Q: The target is a spore coat protein U domain-containing protein from Adonisia turfae.

Target sequence: MKRYFVACSVLMLGAMVCWTPKAFADDSLDVPFDGVVYEQCLLSLVSSGQIEADGGGSMGYRFFADEGYGTPAQITADCNGPAVVTAAPPMQTAGPALSITGFQESFMAPVGTPLGGDTVFISPGLTQLNVGMAYDNQSPIPSGNYGFSVTVTATPN

Starting minibinder sequence: SVVEKLLEEGLRLIEEVAGDNEDVRKVAEEVLETVVDAYENGESLREMFKKGIMAVFRGKAKYNLSKEKTRKLLNVAFELILIVRNN

Here is the predicted structure of the unmutated complex.
């Protein structure tokens, strides 16, 4: 016992003043918290594309929305992990029925890169993608209002 | 042969589309080479078309081509595919 707290007692009684009570050990507990974060992607449309027929001034045989004809669509993919984004071939949704001659392709790329194939590998986070299409008709395209859609699917890796 | 037809008509189309524009000529030449290679590898018309179009997109980005020049190059790709289709 030592005595080193005698000075504390001098303040009140003049006797050996300071006893230190023995410190108790601290008690602690790790409290667990658990949760699950699922792999997921969110696709959002930024802007629709616009199709244009190939054939200045005459009946065209093909519709395009790409870097030469029309305007590609733009979407975002927001994924919490790496993912594969795929674009299905375009499907006609409106207008006089067209004959397919074997060319219906989708093109996709991150904004700022040239349009590529129908598959893009993306990193976690937000990615802006351009989406283009081509649709070949075997015969001249009749007058009318036409619509197409491209189904885009994001699959987490 | 189809390859000889592609090369003969392809070179004619390249001269027509490029004129004195070397950037357009280089892209058109890449498109022709891409289509010929795809044909020689036994790829489908669909794949030849897709690859030809993608070569135009790369060329547009590489040389910063106008939309009008890009349209002309896309038309070269279409004509090459028609040569194969009509054999």
């Amino acid at each position: 016992m030592k005595r080193y707290f005698v000075a504390c007692s001098v303040l009140m009684l003049g006797a050996m003043v300071c006893w230190t009570p023995k410190a108790f050990a601290d008690d602690s507990l790790d409290v667990p918290f658990d949760g699950v974060v699922y792999e997921q992607c969110l696709l959002s449309l930024v802007s629709s594309g616009q199709i244009e027929a190939d054939g200045g001034g005459s009946m065209g045989y093909r519709f395009f929305a790409d870097e030469g004809y029309g305007t590609p669509a733009q979407i975002t993919a927001d994924c919490n992990g790496p993912a594969v984004v795929t674009a299905a071939p375009p499907m006609q949704t409106a207008g006089p029925a067209l004959s397919i001659t074997g060319f219906q392709e989708s093109f996709m790329a991150p904004v700022g890169t040239p349009l590529g194939g129908d598959t893009v590998f993306i990193s976690p986070g937000l990615t802006q993608l351009n989406v283009g299409m081509a649709y070949d008709n075997q015969s001249p395209i009749p007058s009318g209002n036409y619509g197409f859609s491209v189904t885009v699917t994001a699959t987490p890796n | 042969s189809v390859v000889e037809k592609l090369l003969e008509e392809g070179l004619r189309l390249i001269e027509e589309v490029a004129g004195d524009n070397e950037d357009v000529r280089k892209v058109a030449e890449e498109v022709l080479e891409t289509v010929v290679d795809a044909y020689e590898n036994g790829e489908s018309l669909r794949e030849m078309f897709k690859k030809g179009i993608m070569a135009v997109f790369r060329g547009k980005a590489k040389y910063n081509l106008s939309k009008e020049k890009t349209r002309k190059l896309l038309n070269v790709a279409f004509e090459l595919i028609l040569i194969v289709r009509n054999n």

A: Every structure here is a computed model of binder and target, so the outcomes are predictions too, not measurements.

Q: What does A61H do in the binder's third helix?

A: The modelled interface improves greatly, and this variant becomes the parent sequence. Ala61 touches only the target's Pro114. Histidine keeps that contact, reaches Thr113 and hydrogen-bonds to Glu67, so the gain probably comes from bridging two target loops.

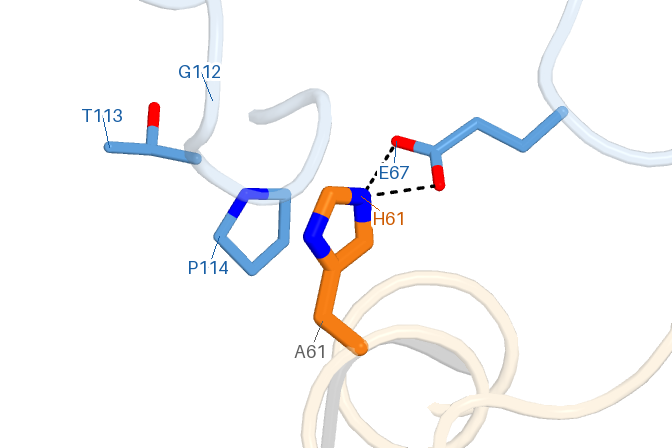
A61H beside target Glu67, Thr113 and Pro114, with the old side chain gray, the new one orange and target residues blue. In every panel, a dashed line is a polar contact in that particular model; the text follows the consensus of the predictions, so the two can differ.

Q: What about L45Y, in the same helix?

A: It scores level with the parent sequence and is not kept. Leucine's packing against target Phe103 gives way to a hydrogen bond with target Asp136, apparently an even trade.

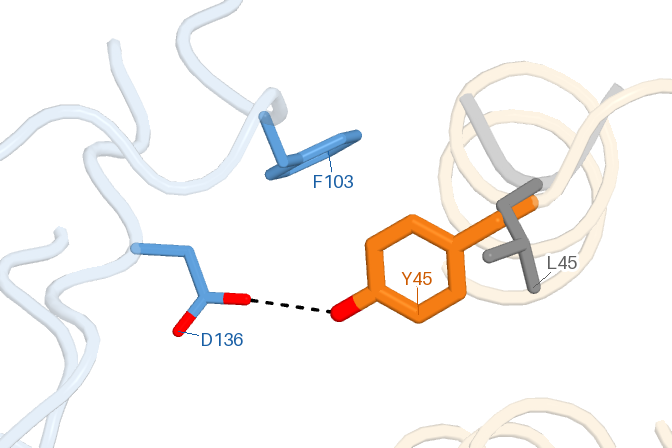
L45Y with target Phe103 and Asp136.

Q: And R71H, in the fourth helix?

A: That comes out behind in the prediction. Arg71 forms a salt bridge with target Glu52 and a hydrogen bond to the backbone of target Gly68. The shorter, mostly neutral histidine loses both, and its new hydrogen bond to target Tyr69 seems too little compensation.

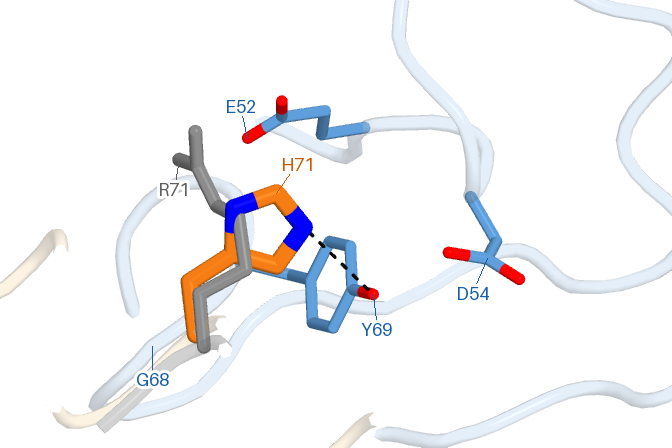
R71H with target Glu52, Gly68 and Tyr69.

Q: How does L74F fare, a turn further along?

A: It scores far below the parent sequence. Phenylalanine keeps leucine's contacts with target Gly68 and Tyr69 and adds Asp66. However, binder Lys67 and Thr70 lose packing on that loop, and binder Asn75 loses its hydrogen bond to Tyr69, suggesting that the ring crowds its surroundings.

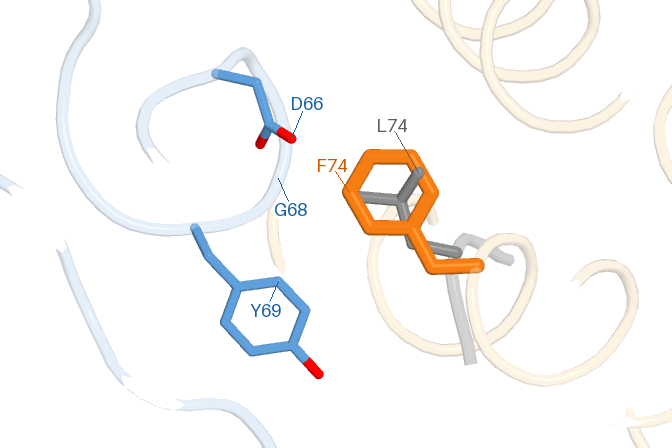
L74F with target Asp66, Gly68 and Tyr69.

Q: What happens with M54I+N75D, one change in each of those helices?

A: The prediction hardly moves, and neither change is carried forward. Ile54 retains methionine's contacts with target Phe107 and Gly116 but loses Gly117. Asp75 still hydrogen-bonds to target Tyr69, although its negative charge lies near the target's Asp54.

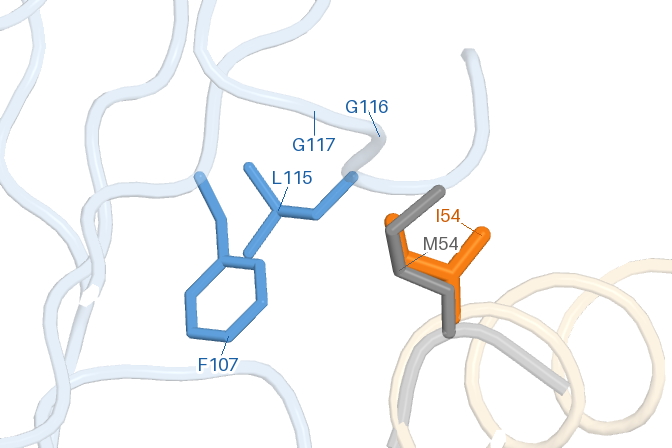
M54I with target Phe107, Gly116 and Gly117.

Q: And F57Y+L74I, again spanning both helices?

A: This variant comes out ahead and becomes the parent sequence. Tyr57 preserves the ring's packing on target Asp66, Glu67, Phe107 and Leu115 while adding a hydrogen bond to Asp66. Ile74 stays against target Tyr69 and exchanges Gly68 for Phe64, a natural hydrophobic partner. Binder Lys60 also gains a salt bridge to target Glu67. Either change, or both, could be responsible.

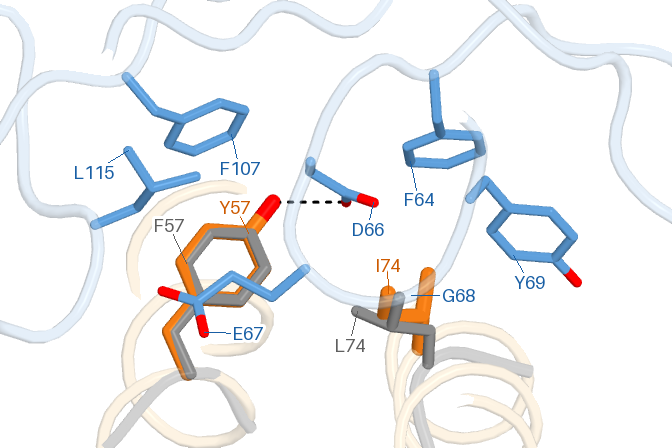
F57Y+L74I with target Phe64, Asp66, Glu67, Tyr69 and Phe107.

Q: What does K67A do in the fourth helix?

A: It is expected to hurt badly, leaving no reliable docking arrangement. Lys67 lies along target Gly68 and Tyr69 and hydrogen-bonds to the backbone of Gly70. Alanine has neither the reach nor the side-chain donor to hold that loop in the same way.

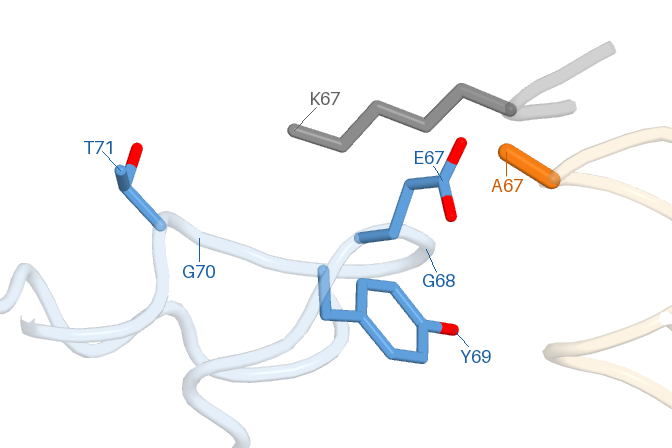
K67A with target Gly68, Tyr69 and Gly70.

Q: Back at position 45, how about L45E?

A: It scores about the same, so leucine stays. Glutamate also rests against target Phe103, presumably through its methylene groups, and binder Arg46 gains a hydrogen bond to the backbone of target Gln104. Position 45 appears tolerant.

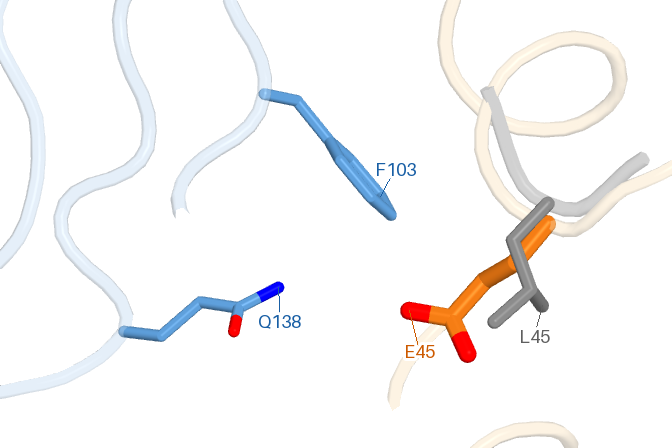
L45E with target Phe103 and Gln138.

Q: What about R46E+I81L, in the third and fourth helices respectively?

A: The modelled interface deteriorates sharply, and the binder's placement becomes uncertain. In the parent sequence, Arg46 forms a salt bridge with target Glu105, and Ile81 touches target Phe103. Facing one acid with another is a plausible cause, though Leu81 may contribute.

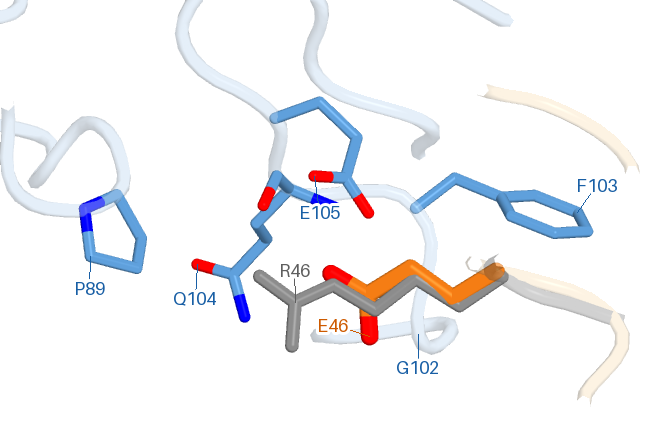
R46E laid onto the earlier design's pose, near target Phe103, Gln104 and Glu105.

Q: And R46F+R85I?

A: It falls far behind, with no convincing bound arrangement. Phenylalanine cannot replace the salt bridge to target Glu105. Binder Arg85, near the fourth helix's end, only grazes target Phe103, Asp136 and Gln138 in the parent sequence, so position 46 is the likelier cause.

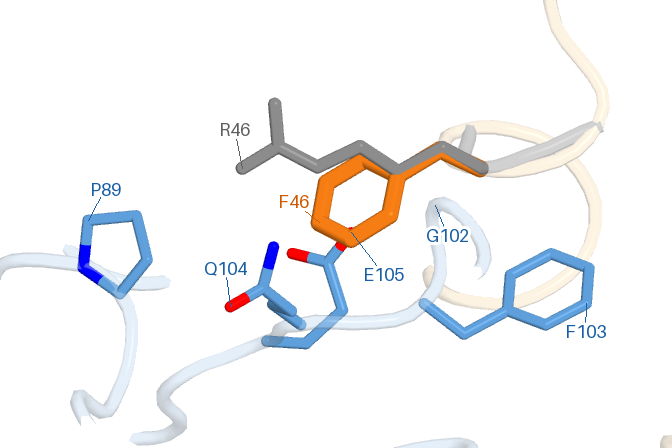
R46F laid onto the earlier design's pose, near target Phe103 and Glu105.

Q: How does M54D+F78T compare?

A: It scores far below the parent sequence and cannot be placed with confidence. Binder Met54 normally covers target Phe107 and Gly116, while binder Phe78, in the fourth helix, lies against target Arg62, Phe103 and Asp136. Short polar replacements probably sacrifice this packing, but their effects cannot be separated.

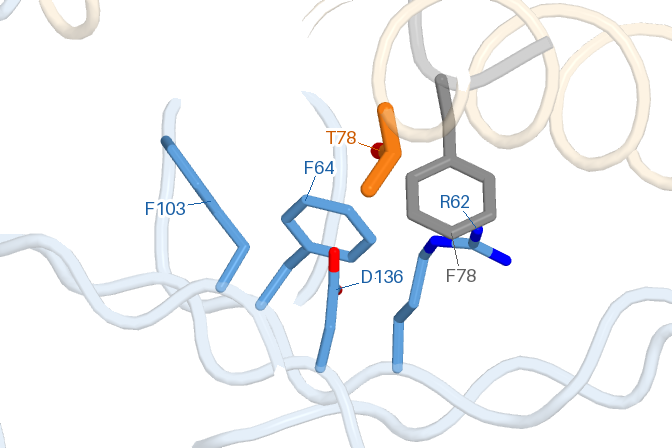
F78T with target Arg62, Phe64, Phe103 and Asp136.

Q: What does K67Y give?

A: A large predicted loss, with the binding geometry unresolved. Since both alanine and tyrosine do poorly, bulk alone seems insufficient. The target's loop from Gly68 to Gly70 may need lysine's flexible chain and terminal amine.

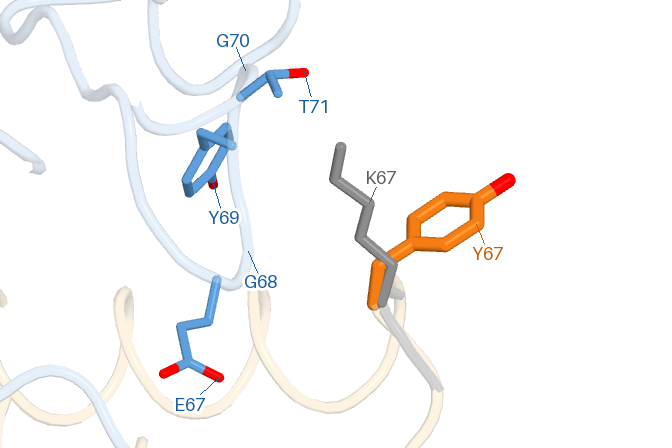
K67Y laid onto the earlier design's pose, near target Gly68, Tyr69 and Gly70.

Q: And R46K+F78Y?

A: This variant roughly ties with the parent sequence and is not adopted. Lys46 preserves the salt bridge to target Glu105, suggesting that positive charge is what matters there. Tyr78 gains a hydrogen bond to target Asp136 but loses contact with Phe103, and binder His61 loses its packing against target Glu67.

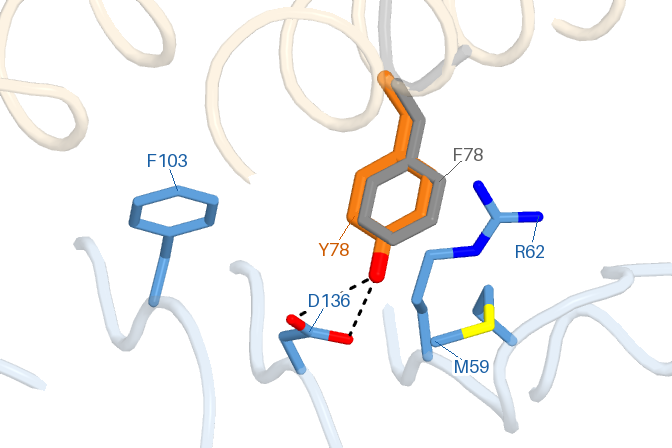
F78Y with target Arg62, Phe103 and Asp136.

Q: What about R46A alone?

A: The prediction drops steeply, and no dependable complex emerges. Alanine removes the charge and the long side chain that meet target Glu105. With nothing else changed, this isolates the importance of position 46.

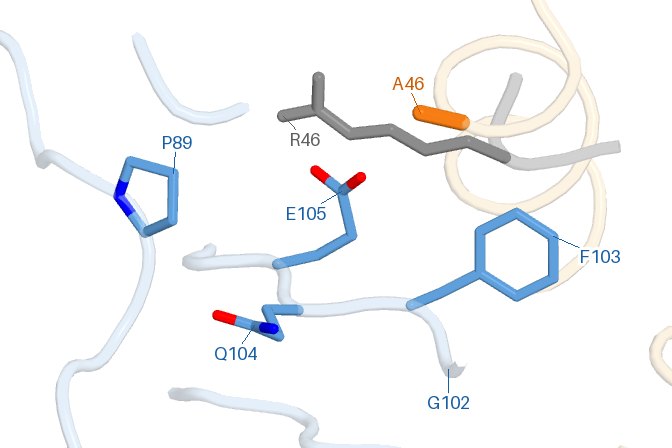
R46A with target Gln104 and Glu105.

Q: How does R46Q+R71K do?

A: It comes out far behind, with no settled docking position. Glutamine is polar but cannot form a salt bridge with target Glu105. Lys71 keeps its charge, yet may not reproduce arginine's bonds to target Glu52 and Gly68, so both changes could matter.

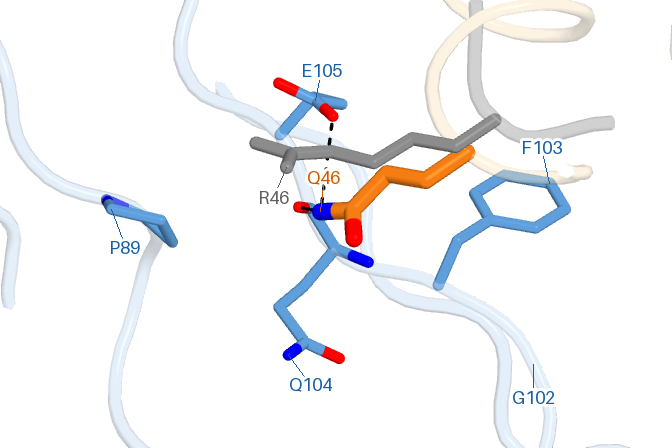
R46Q with target Gln104 and Glu105.

Q: What happens with Y57M?

A: The modelled interface deteriorates greatly. Methionine touches target Asp66, Pro114 and Leu115, but loses tyrosine's hydrogen bond to Asp66 and its packing on Glu67 and Phe107. Binder Met54 and Thr70 also lose contacts, so the aromatic ring seems to organize this area.

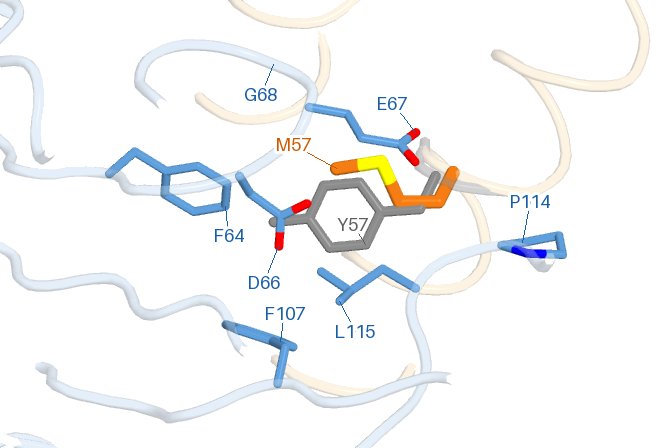
Y57M with target Asp66, Glu67, Phe107, Pro114 and Leu115.

Q: And R46A+I81V?

A: It is expected to hurt severely, and its bound position is unclear. Valine shortens the side chain facing target Phe103, but R46A alone already causes a large loss, so this says little about position 81.

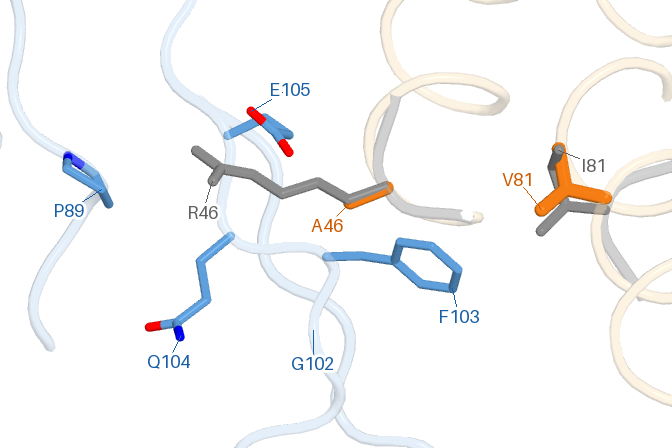
R46A+I81V laid onto the earlier design's pose, near target Phe103 and Glu105.

Q: What about F78M+L82D, both in the fourth helix?

A: It scores above the parent sequence and replaces it. Met78 stays against target Arg62 and trades Phe103 and Asp136 for Phe64. Leu82 has no consistent partner, whereas Asp82 forms a salt bridge with that same arginine. The gains apparently outweigh having binder Asp82 near target Asp136 and binder Arg85 near target Arg62, though neither change can be credited alone.

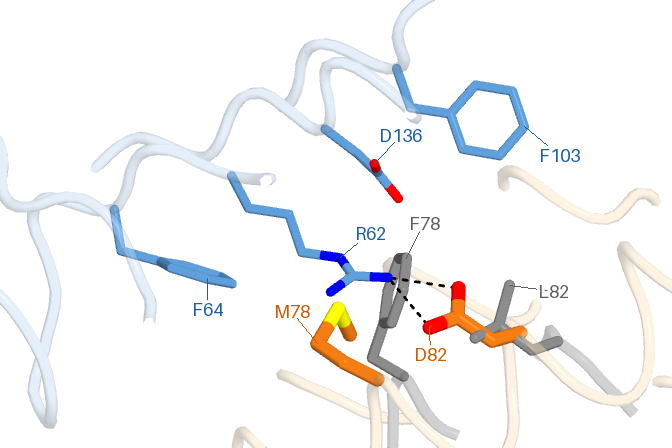
F78M+L82D with target Arg62, Phe64, Phe103 and Asp136.

Q: Which design is best overall?

A: The one carrying F57Y+A61H+L74I+F78M+L82D, which is far ahead of the start in the prediction.

Its sequence: SVVEKLLEEGLRLIEEVAGDNEDVRKVAEEVLETVVDAYENGESLREMFKKGIMAVYRGKHKYNLSKEKTRKLINVAMELIDIVRNN

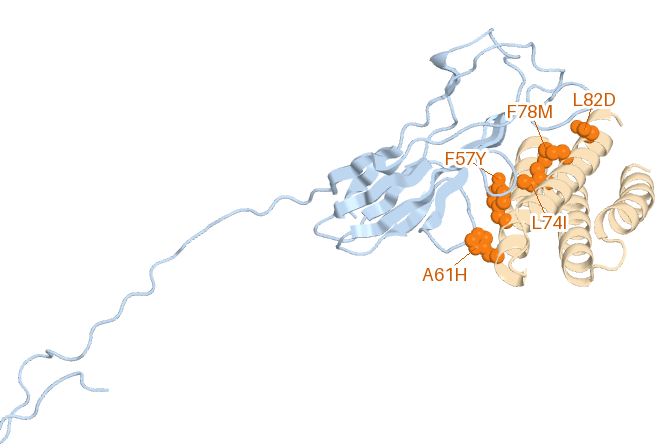
The whole final complex, with the target pale blue, the binder pale orange and side chains that differ from the start as orange spheres.

Q: So what does this target want from a binder?

A: The predictions favor two helices that cover its hydrophobic strand residues and hydrogen-bond to the neighboring loops. In the binder's third helix, that means a positive residue at 46 for target Glu105, an aromatic ring at 57 against target Asp66 and Phe107, and histidine at 61 between target Glu67 and Pro114. A hydrophobic residue seems to suit 54, while 45 accepts varied chemistry.

In the fourth helix, they favor Lys67 and Arg71 for the backbone around target Tyr69, with Arg71 also reaching target Glu52. Ile74, Met78 and Asp82 appear to suit the target's Phe64 and Arg62, although that evidence comes from paired changes. The models argue against removing the positive charge at 46, alanine or tyrosine at 67, histidine at 71, phenylalanine at 74, losing the ring at 57, and making 54 and 78 short and polar together.